# Substitutions in a minibinder against a DUF2007 domain-containing protein

Our target is a DUF2007 domain-containing protein from Ectothiorhodospiraceae.

Target sequence: MEKAAGNLKRVYTVADPLIAGHIETILTERGIHCFVRNRFLTGAAGEIPPLEAWPEVWVAAEDEAVSQRLIDEVVGPPDAPVGNDWQCPDCGETIEGQFAECWRCGGRPE

Starting minibinder sequence: SLREEALILLQKILQAFMEGKKDEFARNVNRLSKVIKKIGNKKLIKYIERLIGYAIRFKEGKEGPGFSKDLIKAAIDMMWILNQ

Predicted complex (target, then binder):
């Protein structure tokens, strides 16, 4: 309640409301209060609405920097440098550094 | 087009995850796998292996604390590649 509109910062906008909802989920899982505007204004899959109608993800100003870092980690290009590959200690699968868990078994880096 | 079909399937996969529909998730991953193999992009094929693993874990209730983040990252990476 006390985080009124004057202290909000837009940290993400995207044409696909499903992606905006997933960004909201990531931020919420990290304890960051966030709000999605225009969630229901975009068209069907494959249609790209005008930019001002795109879903937007907003956070409190004090959370802007951490939110931006988390979002950049998720939405950056697939070829962007991330940490070194790691080997799953539970099943031995080699996992790209951008992923937190083994896709095969759920193991985490040591 | 194959690209448009793949993008629609990715959206259905994410929606099935958000709704907890494990069998629908797996079905759409299998459909996407077939489309991606026809497209033939090596990076997309690598991501399909990841999605299949996520579908198995989701069905078995073996989601870890990073599961949703990793799934979303994989899907967004594929959407990025498909829009090139």
């Amino acid at each position: 309640m006390e985080k009124a509109a004057g202290n909000l910062k837009r940290v993400y906008t995207v044409a696909d409301p499903l992606i905006a909802g997933h960004i909201e989920t990531i931020l919420t899982e990290r304890g960051i209060h966030c709000f999605v505007r225009n969630r229901f204004l975009t068209g069907a899959a494959g249609e790209i609405p005008p930019l001002e109608a795109w879903p937007e993800v907003w956070v409190a100003a004090e959370d802007e920097a951490v939110s931006q870092r988390l979002i950049d980690e998720v939405v950056g290009p697939p070829d962007a440098p991330v940490g070194n590959d790691w080997q799953c200690p539970d099943c031995g699968e080699t996992i790209e550094g951008q992923f937190a868990e083994c896709w095969r078994c759920g193991g985490r880096p040591e | 087009s194959l690209r448009e079909e793949a993008l629609i399937l990715l959206q259905k996969i994410l929606q099935a995850f958000m709704e907890g529909k494990k069998d629908e998730f797996a079905r759409n991953v299998n459909r996407l796998s077939k489309v991606i193999k026809k497209i033939g992009n090596k990076k997309l094929i690598k991501y399909i292996e990841r999605l299949i693993g996520y579908a198995i874990r989701f069905k078995e209730g073996k989601e870890g604390p990073g599961f949703s983040k990793d799934l979303i990252k994989a899907a967004i990476d594929m959407m990025w590649i498909l829009n090139q």

Every structure and outcome here is a structural model's prediction, plausible but untested by experiment.

## D70L

We begin in the binder's helix 4. Carrying D70L, the binder is predicted to interact with the target more weakly than the starting sequence, our working design for now. The substitution trades a negative charge for a hydrophobic side chain of similar size. Neither version can be placed reliably on the target, so we have no contacts to explain the loss. We keep D70.

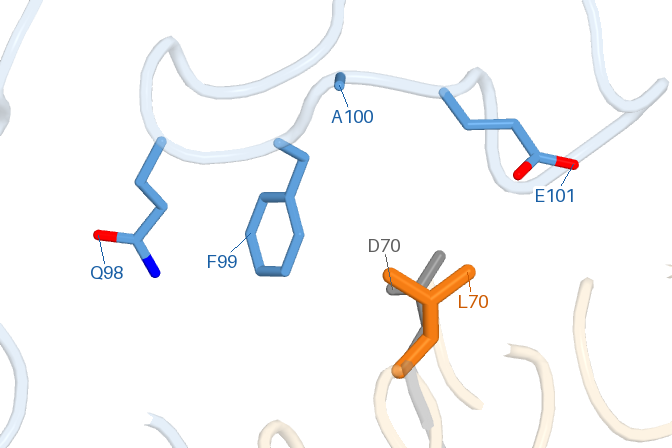
D70L near target Q98, F99, A100 and E101, with the old side chain in gray, the new one in orange and target residues in blue. Dashes in these pictures mark polar contacts in a single prediction; a bond that most other predictions lack is treated as absent in the text.

## R50D and G64N

With R50D and G64N, the binder is expected to hold the target more loosely. One substitution reverses a charge in helix 3, and the other replaces a flexible loop glycine. The binding arrangement remains uncertain, and we cannot tell which change does the harm. We keep neither.

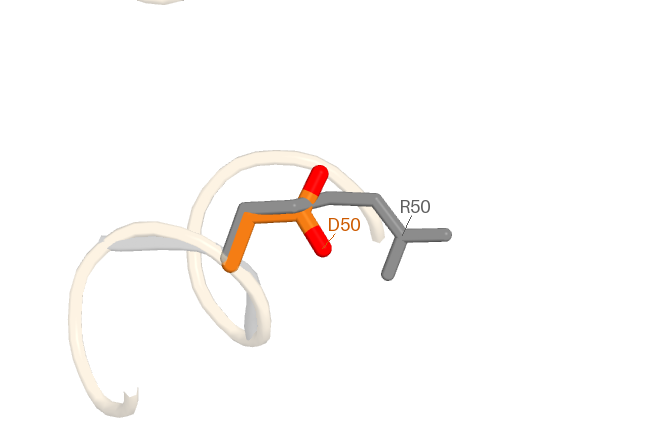
R50D, with the old binder laid onto the new pose and no target residue close enough to draw.

## D77H and W80Y

The modelled interface after D77H and W80Y is about as stable as before. Helix 4 gives up an acid and exchanges one aromatic side chain for a smaller one, yet the binder still finds no definite place on the target. The working design stays as it is.

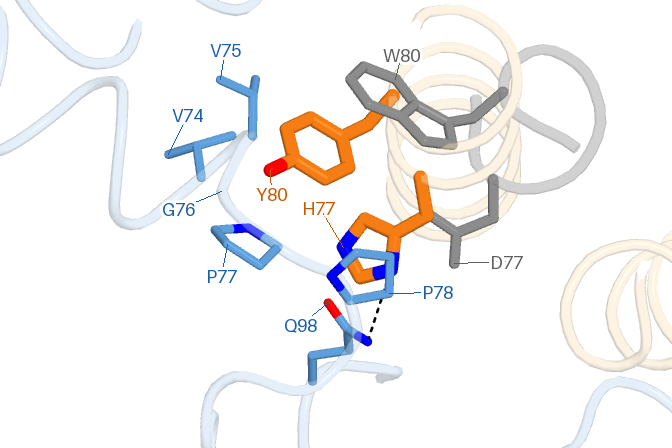
D77H and W80Y beside target residues V74 through P78 and Q98.

## I81A

Carrying I81A, the binder roughly matches the working design in predicted binding. This trims a hydrophobic side chain near the end of helix 4. With neither version docked convincingly, the tie says little about what isoleucine might do in a formed interface. I81 stays.

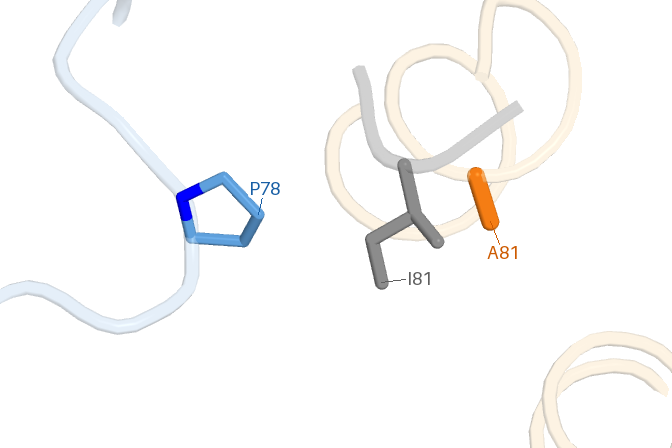
I81A next to target P78.

## R50M

As for R50M, the binder is predicted to bind far more tightly. With arginine at this helix 3 position there is no dependable complex. With methionine there is one, and the new side chain rests against target F99 and W103.

A flexible, nonpolar side chain can fit itself to aromatic rings without the cost of burying a charge. That is the likely explanation, and it agrees with the poor showing of the design containing aspartate here. R50M enters the working design.

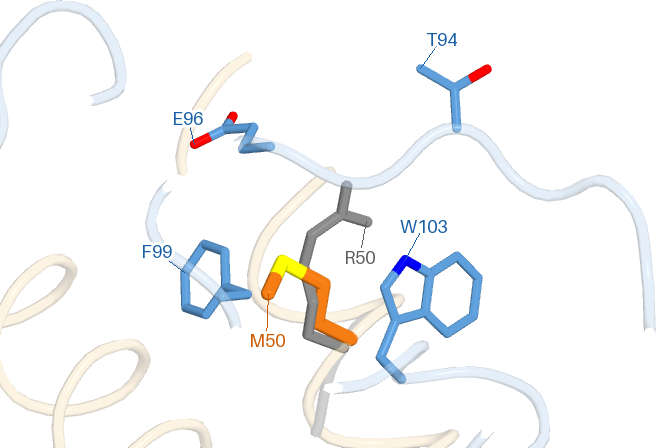
R50M among target T94, E96, F99 and W103.

## G53I

After G53I, the computed interface is far less stable. Binder G53 lies about a helical turn from M50 and only grazes target W103. With isoleucine there, the binder loses its defined position. Glycine probably leaves room for the tryptophan ring, room that a branched side chain would take away. We keep G53.

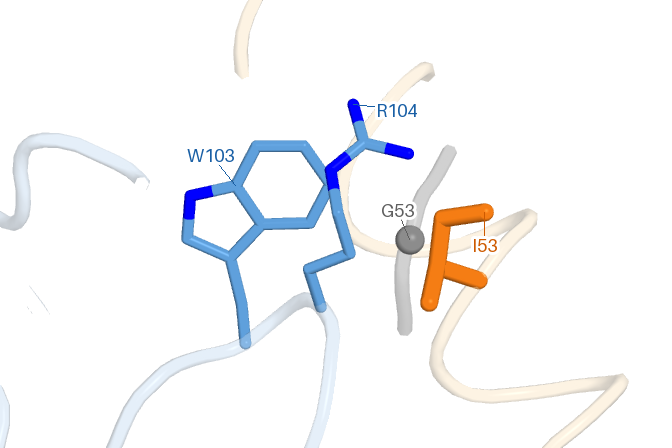
G53I beside target W103 and R104.

## M18R

Carrying M18R in helix 1, the binder forms a stronger predicted interaction than the working design. Methionine lies against target L18, G21 and H22. Arginine keeps those contacts and adds hydrogen bonds to the target's G21 backbone and to T25.

There are possible costs: the new charge sits near target R39, also positive, and binder L14 stops packing against target H22. The hydrogen bonds seem to outweigh them in this setting, and we carry M18R forward.

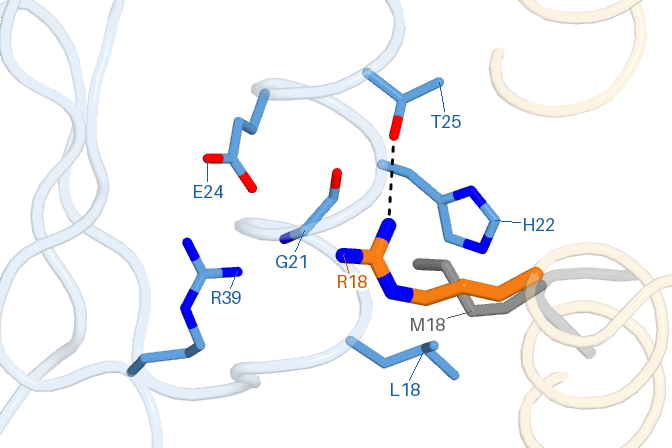
M18R with target L18, G21, H22, E24, T25 and R39.

## K69F

With K69F in helix 4, we get looser predicted binding. The lysine touches target V74 and donates a hydrogen bond to the backbone of target Q98. Phenylalanine gives up that bond and lies against target I26, E73 and V74.

Helix 1 changes too. Binder L14 and Q15 lose contact with target L18, and L14 exchanges its backbone hydrogen bond to target H22 for packing. Those losses may cancel what the ring gains, so the working design keeps K69.

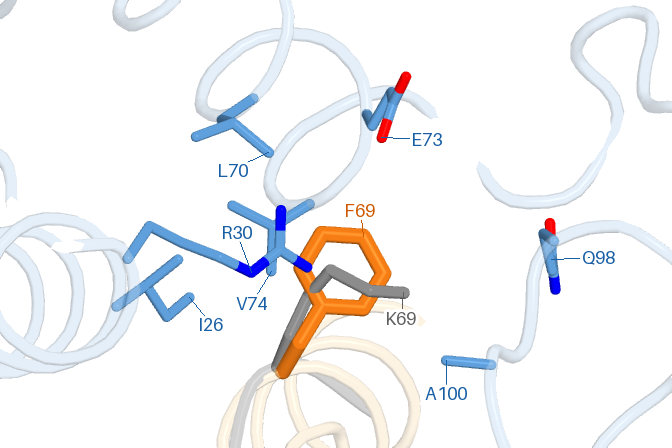
K69F surrounded by target I26, R30, L70, E73, V74, Q98 and A100.

## D77R

The interface after D77R is predicted to be far less stable. In helix 4, the aspartate simply touches target P78. Arginine retains that contact, reaches target Q98, and hydrogen-bonds to it and to the backbone of target G76 and P77.

Elsewhere, binder K69 trades its bond to target Q98 for a salt bridge with target E73. Binder L14 and R18 leave target L18, while L14 and binder Y47 pick up target H22 and F99, respectively. This mixture does not readily explain so large a drop, and it warns us that new hydrogen bonds need not improve a design. We keep D77.

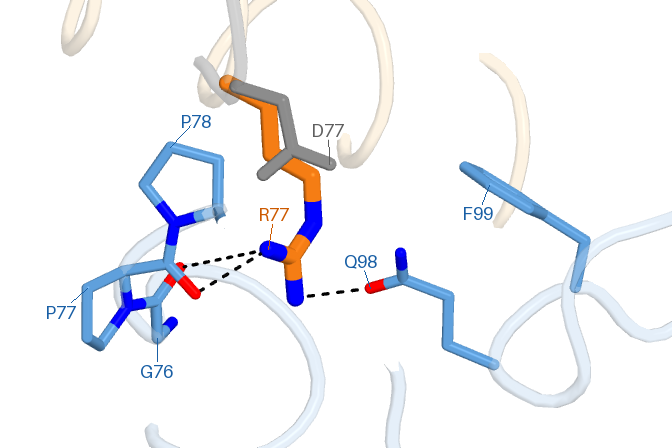
D77R near target G76, P77, P78, Q98 and F99.

## E49W and P65W

Carrying E49W and P65W, the binder has a much weaker modelled interaction with the target. Beforehand, E49 in helix 3 leans on target W103, and the loop residue P65 on target R108. With the two tryptophans, no reliable complex emerges. Their bulk may crowd the interface, or losing proline may alter the loop, but we cannot separate the effects. Both are set aside.

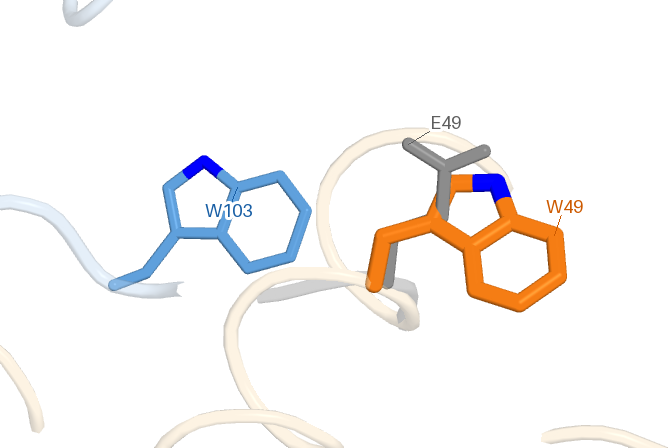
E49W beside target W103, with the variant laid onto the earlier design's pose.

## I72L

For I72L, the prediction is binding much like that of the working design. Isoleucine in helix 4 contacts target H22 and I26, and leucine extends this to target I23 and V74. Binder L14 also gains packing against target H22, and binder K73 against target Q98. The site apparently accepts either hydrophobic shape, with no clear reward for the extra contacts. I72 stays.

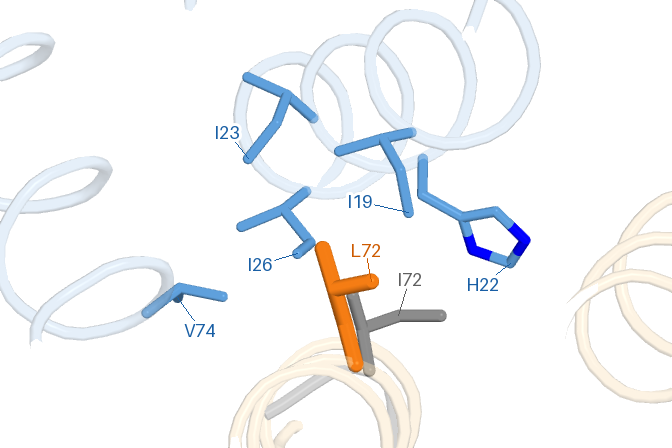
I72L among target I19, H22, I23, I26 and V74.

## Q11R and I76L

After Q11R and I76L, the modelled interface is more stable. In helix 1, glutamine's hydrogen bond to target D16 becomes a salt bridge from arginine, which also lies along target L18. In helix 4, leucine meets the same target residues as isoleucine: I19, V74 and V75.

Binder L14 regains its packing against target H22, while binder W80 loses its hydrogen bonds to the target backbone at V75 and G76, along with its packing on G76. The salt bridge is an appealing explanation, but neither substitution is tested alone. Both join the working design.

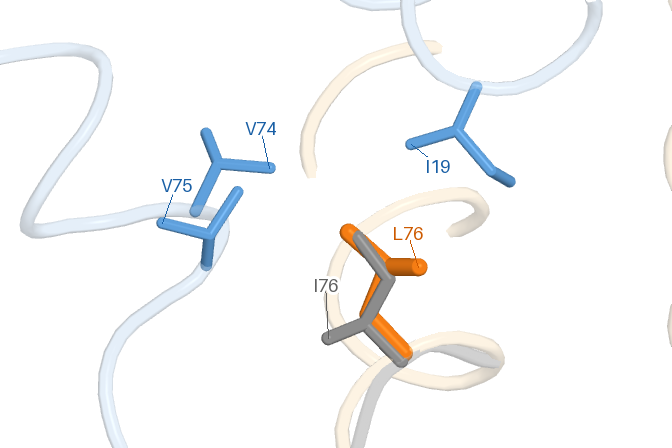
I76L against target I19, V74 and V75.

## R57W and G66N

Carrying R57W and G66N, the binder is expected to interact far more weakly. R57 in helix 3 forms a salt bridge with target E101, hydrogen-bonds to the backbone of target C102 and touches target G106. The backbone of binder G66, in the loop, also bonds to E101.

After the substitutions, the binder's placement becomes uncertain. Tryptophan cannot supply the charge, and asparagine may disfavor the loop's shape, so either could be responsible. We take neither forward.

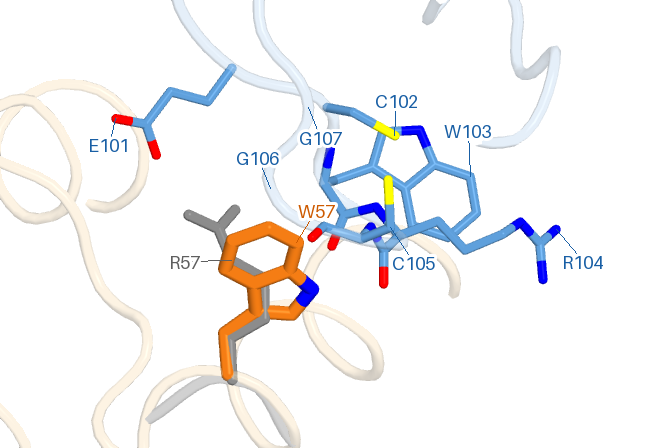
R57W near target residues E101 through G107, with the variant laid onto the earlier design's pose.

## R18M

With R18M, which restores the starting residue, predicted binding is about the same as for the working design. Methionine still covers target L18, G21 and H22, but the hydrogen bonds to G21 and T25 disappear. Arginine's earlier advantage therefore seems to depend on context, and may matter less now that Q11R and I76L are present. We retain R18.

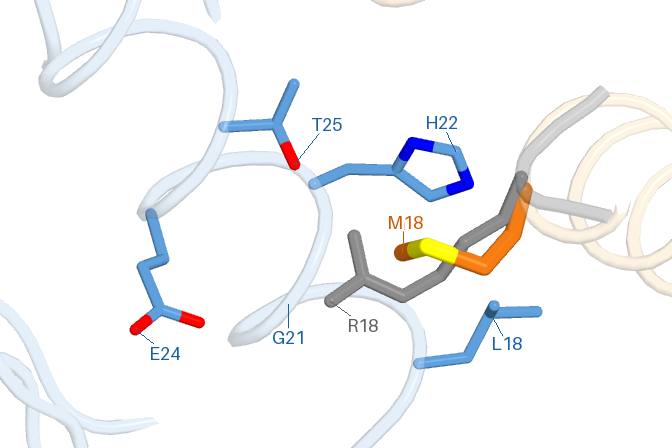
R18M with target L18, G21, H22, E24 and T25.

## F67N

The computed interface after F67N is far less stable. F67, in helix 4, only brushes target E101, yet with asparagine the binder has no well-defined docking position. So slight a contact does not explain the result. Perhaps the ring supports the binder's own packing, which a small polar residue would do poorly. F67 stays.

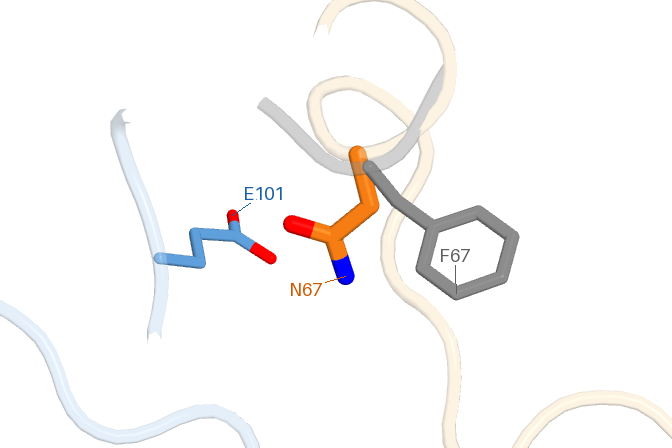
F67N near target E101, with the variant laid onto the earlier design's pose.

## D77E

Carrying D77E, the binder makes a weaker predicted interaction. Glutamate preserves both the charge and the contact with target P78, but it is one carbon longer. Binder Y47 and A74 gain contact with target F99, while binder P65 loses target R108 and binder I81 loses P78. Together with D77R, this suggests that a longer side chain here shifts how the docked binder sits. We keep aspartate.

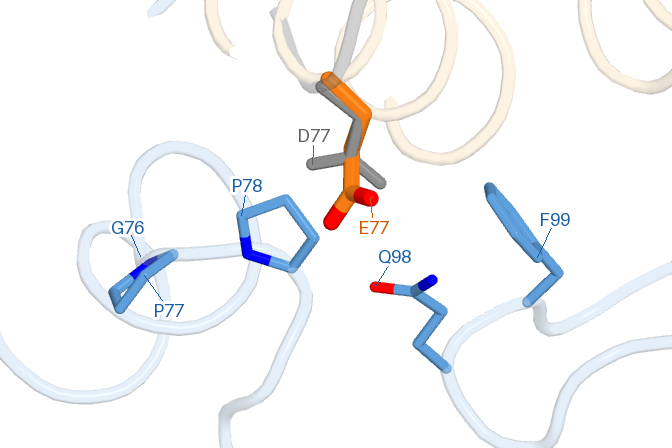
D77E near target G76, P77, P78, Q98 and F99.

## R57H

As for R57H, the binder is modelled as binding far more loosely. Arginine ties helix 3 to target E101, C102 and G106, whereas histidine leaves us without a trustworthy complex. Being shorter and mostly neutral, it probably cannot replace the salt bridge or reach the target backbone. Here position 57 changes alone, so losing arginine is enough for a large setback even with binder G66 intact. R57 stays.

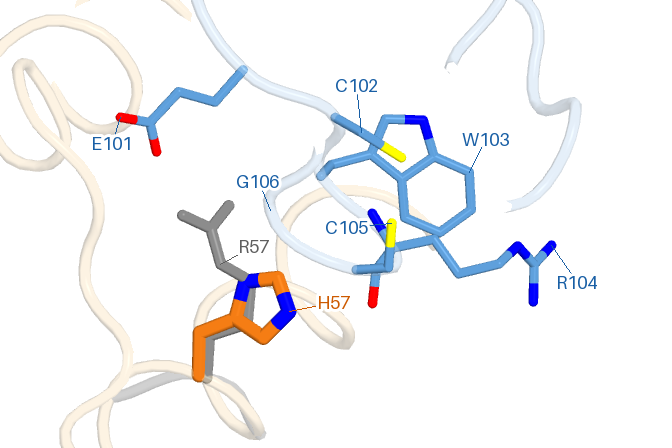
R57H near target residues E101 through G106, with the variant laid onto the earlier design's pose.

## K69F with R11 and L76 in place

The interface after K69F is now predicted to be more stable. Again the lysine's hydrogen bond to the backbone of target Q98 is lost. The ring keeps contact with target V74 and adds target E73.

This time it does not lie against target I26, and helix 1 keeps its contacts. The two backgrounds differ only by Q11R and I76L, so one or both plausibly let the ring fit without disturbing the rest of the interface. We keep K69F.

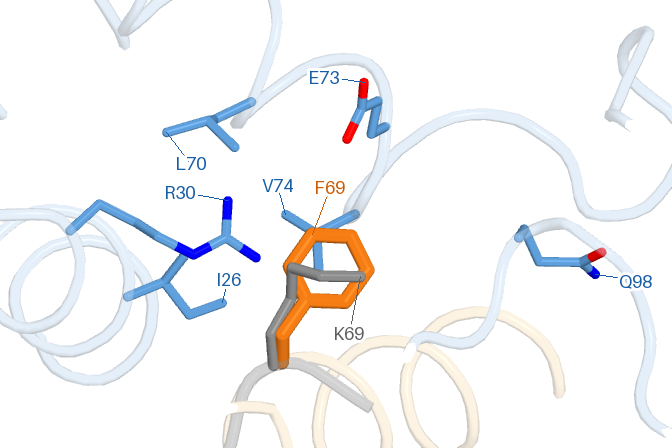
K69F surrounded by target I26, R30, L70, E73, V74 and Q98.

## Q11R, M18R, R50M, K69F and I76L together

These five substitutions give the best design of the series, with far stronger predicted binding than the start and a confidently modelled interface.

Final sequence: SLREEALILLRKILQAFREGKKDEFARNVNRLSKVIKKIGNKKLIKYIEMLIGYAIRFKEGKEGPGFSFDLIKAALDMMWILNQ

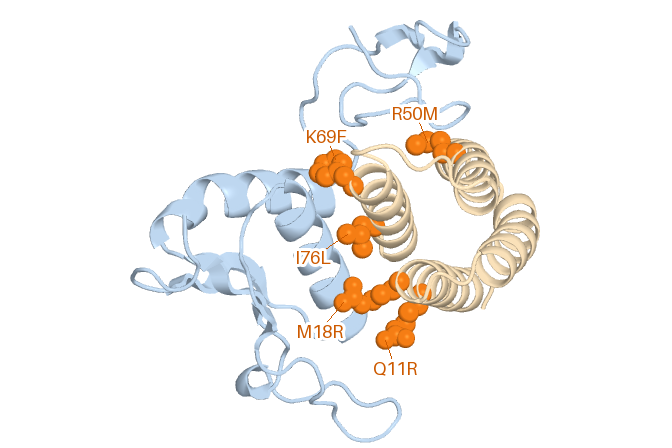
The whole final complex, with the target in pale blue, the binder in pale orange and side chains that differ from the start as orange spheres.

## What this target wants from a binder

On binder helix 3, the predictions favor a flexible hydrophobic residue at position 50, against target F99 and W103, and glycine at 53, apparently to leave space. They favor arginine at 57 to pair with target E101, which the backbone of binder G66 also engages.

On helix 4, they favor hydrophobic side chains facing the target's helices. Isoleucine or leucine serves at 72, against target H22 and I26, and leucine at 76 meets target V74 and V75. Phenylalanine at 69 helps only in the background containing R11 and L76. Binder D77, W80 and I81 gather around target P78.

On helix 1, the favored design pairs R11 with target D16, although that benefit is seen only alongside L76. Binder L14, Q15, F17 and R18 cover the patch formed by target L18 and H22, and methionine can do about as well at binder position 18 once R11 and L76 are present.

The predictions argue against charge at binder position 50, bulk at 53, longer charged residues at 77, paired tryptophans at 49 and 65, and giving up R57 or F67. They also suggest caution with residues that scarcely touch the target, and a second look at a substitution once the rest of the binder has changed.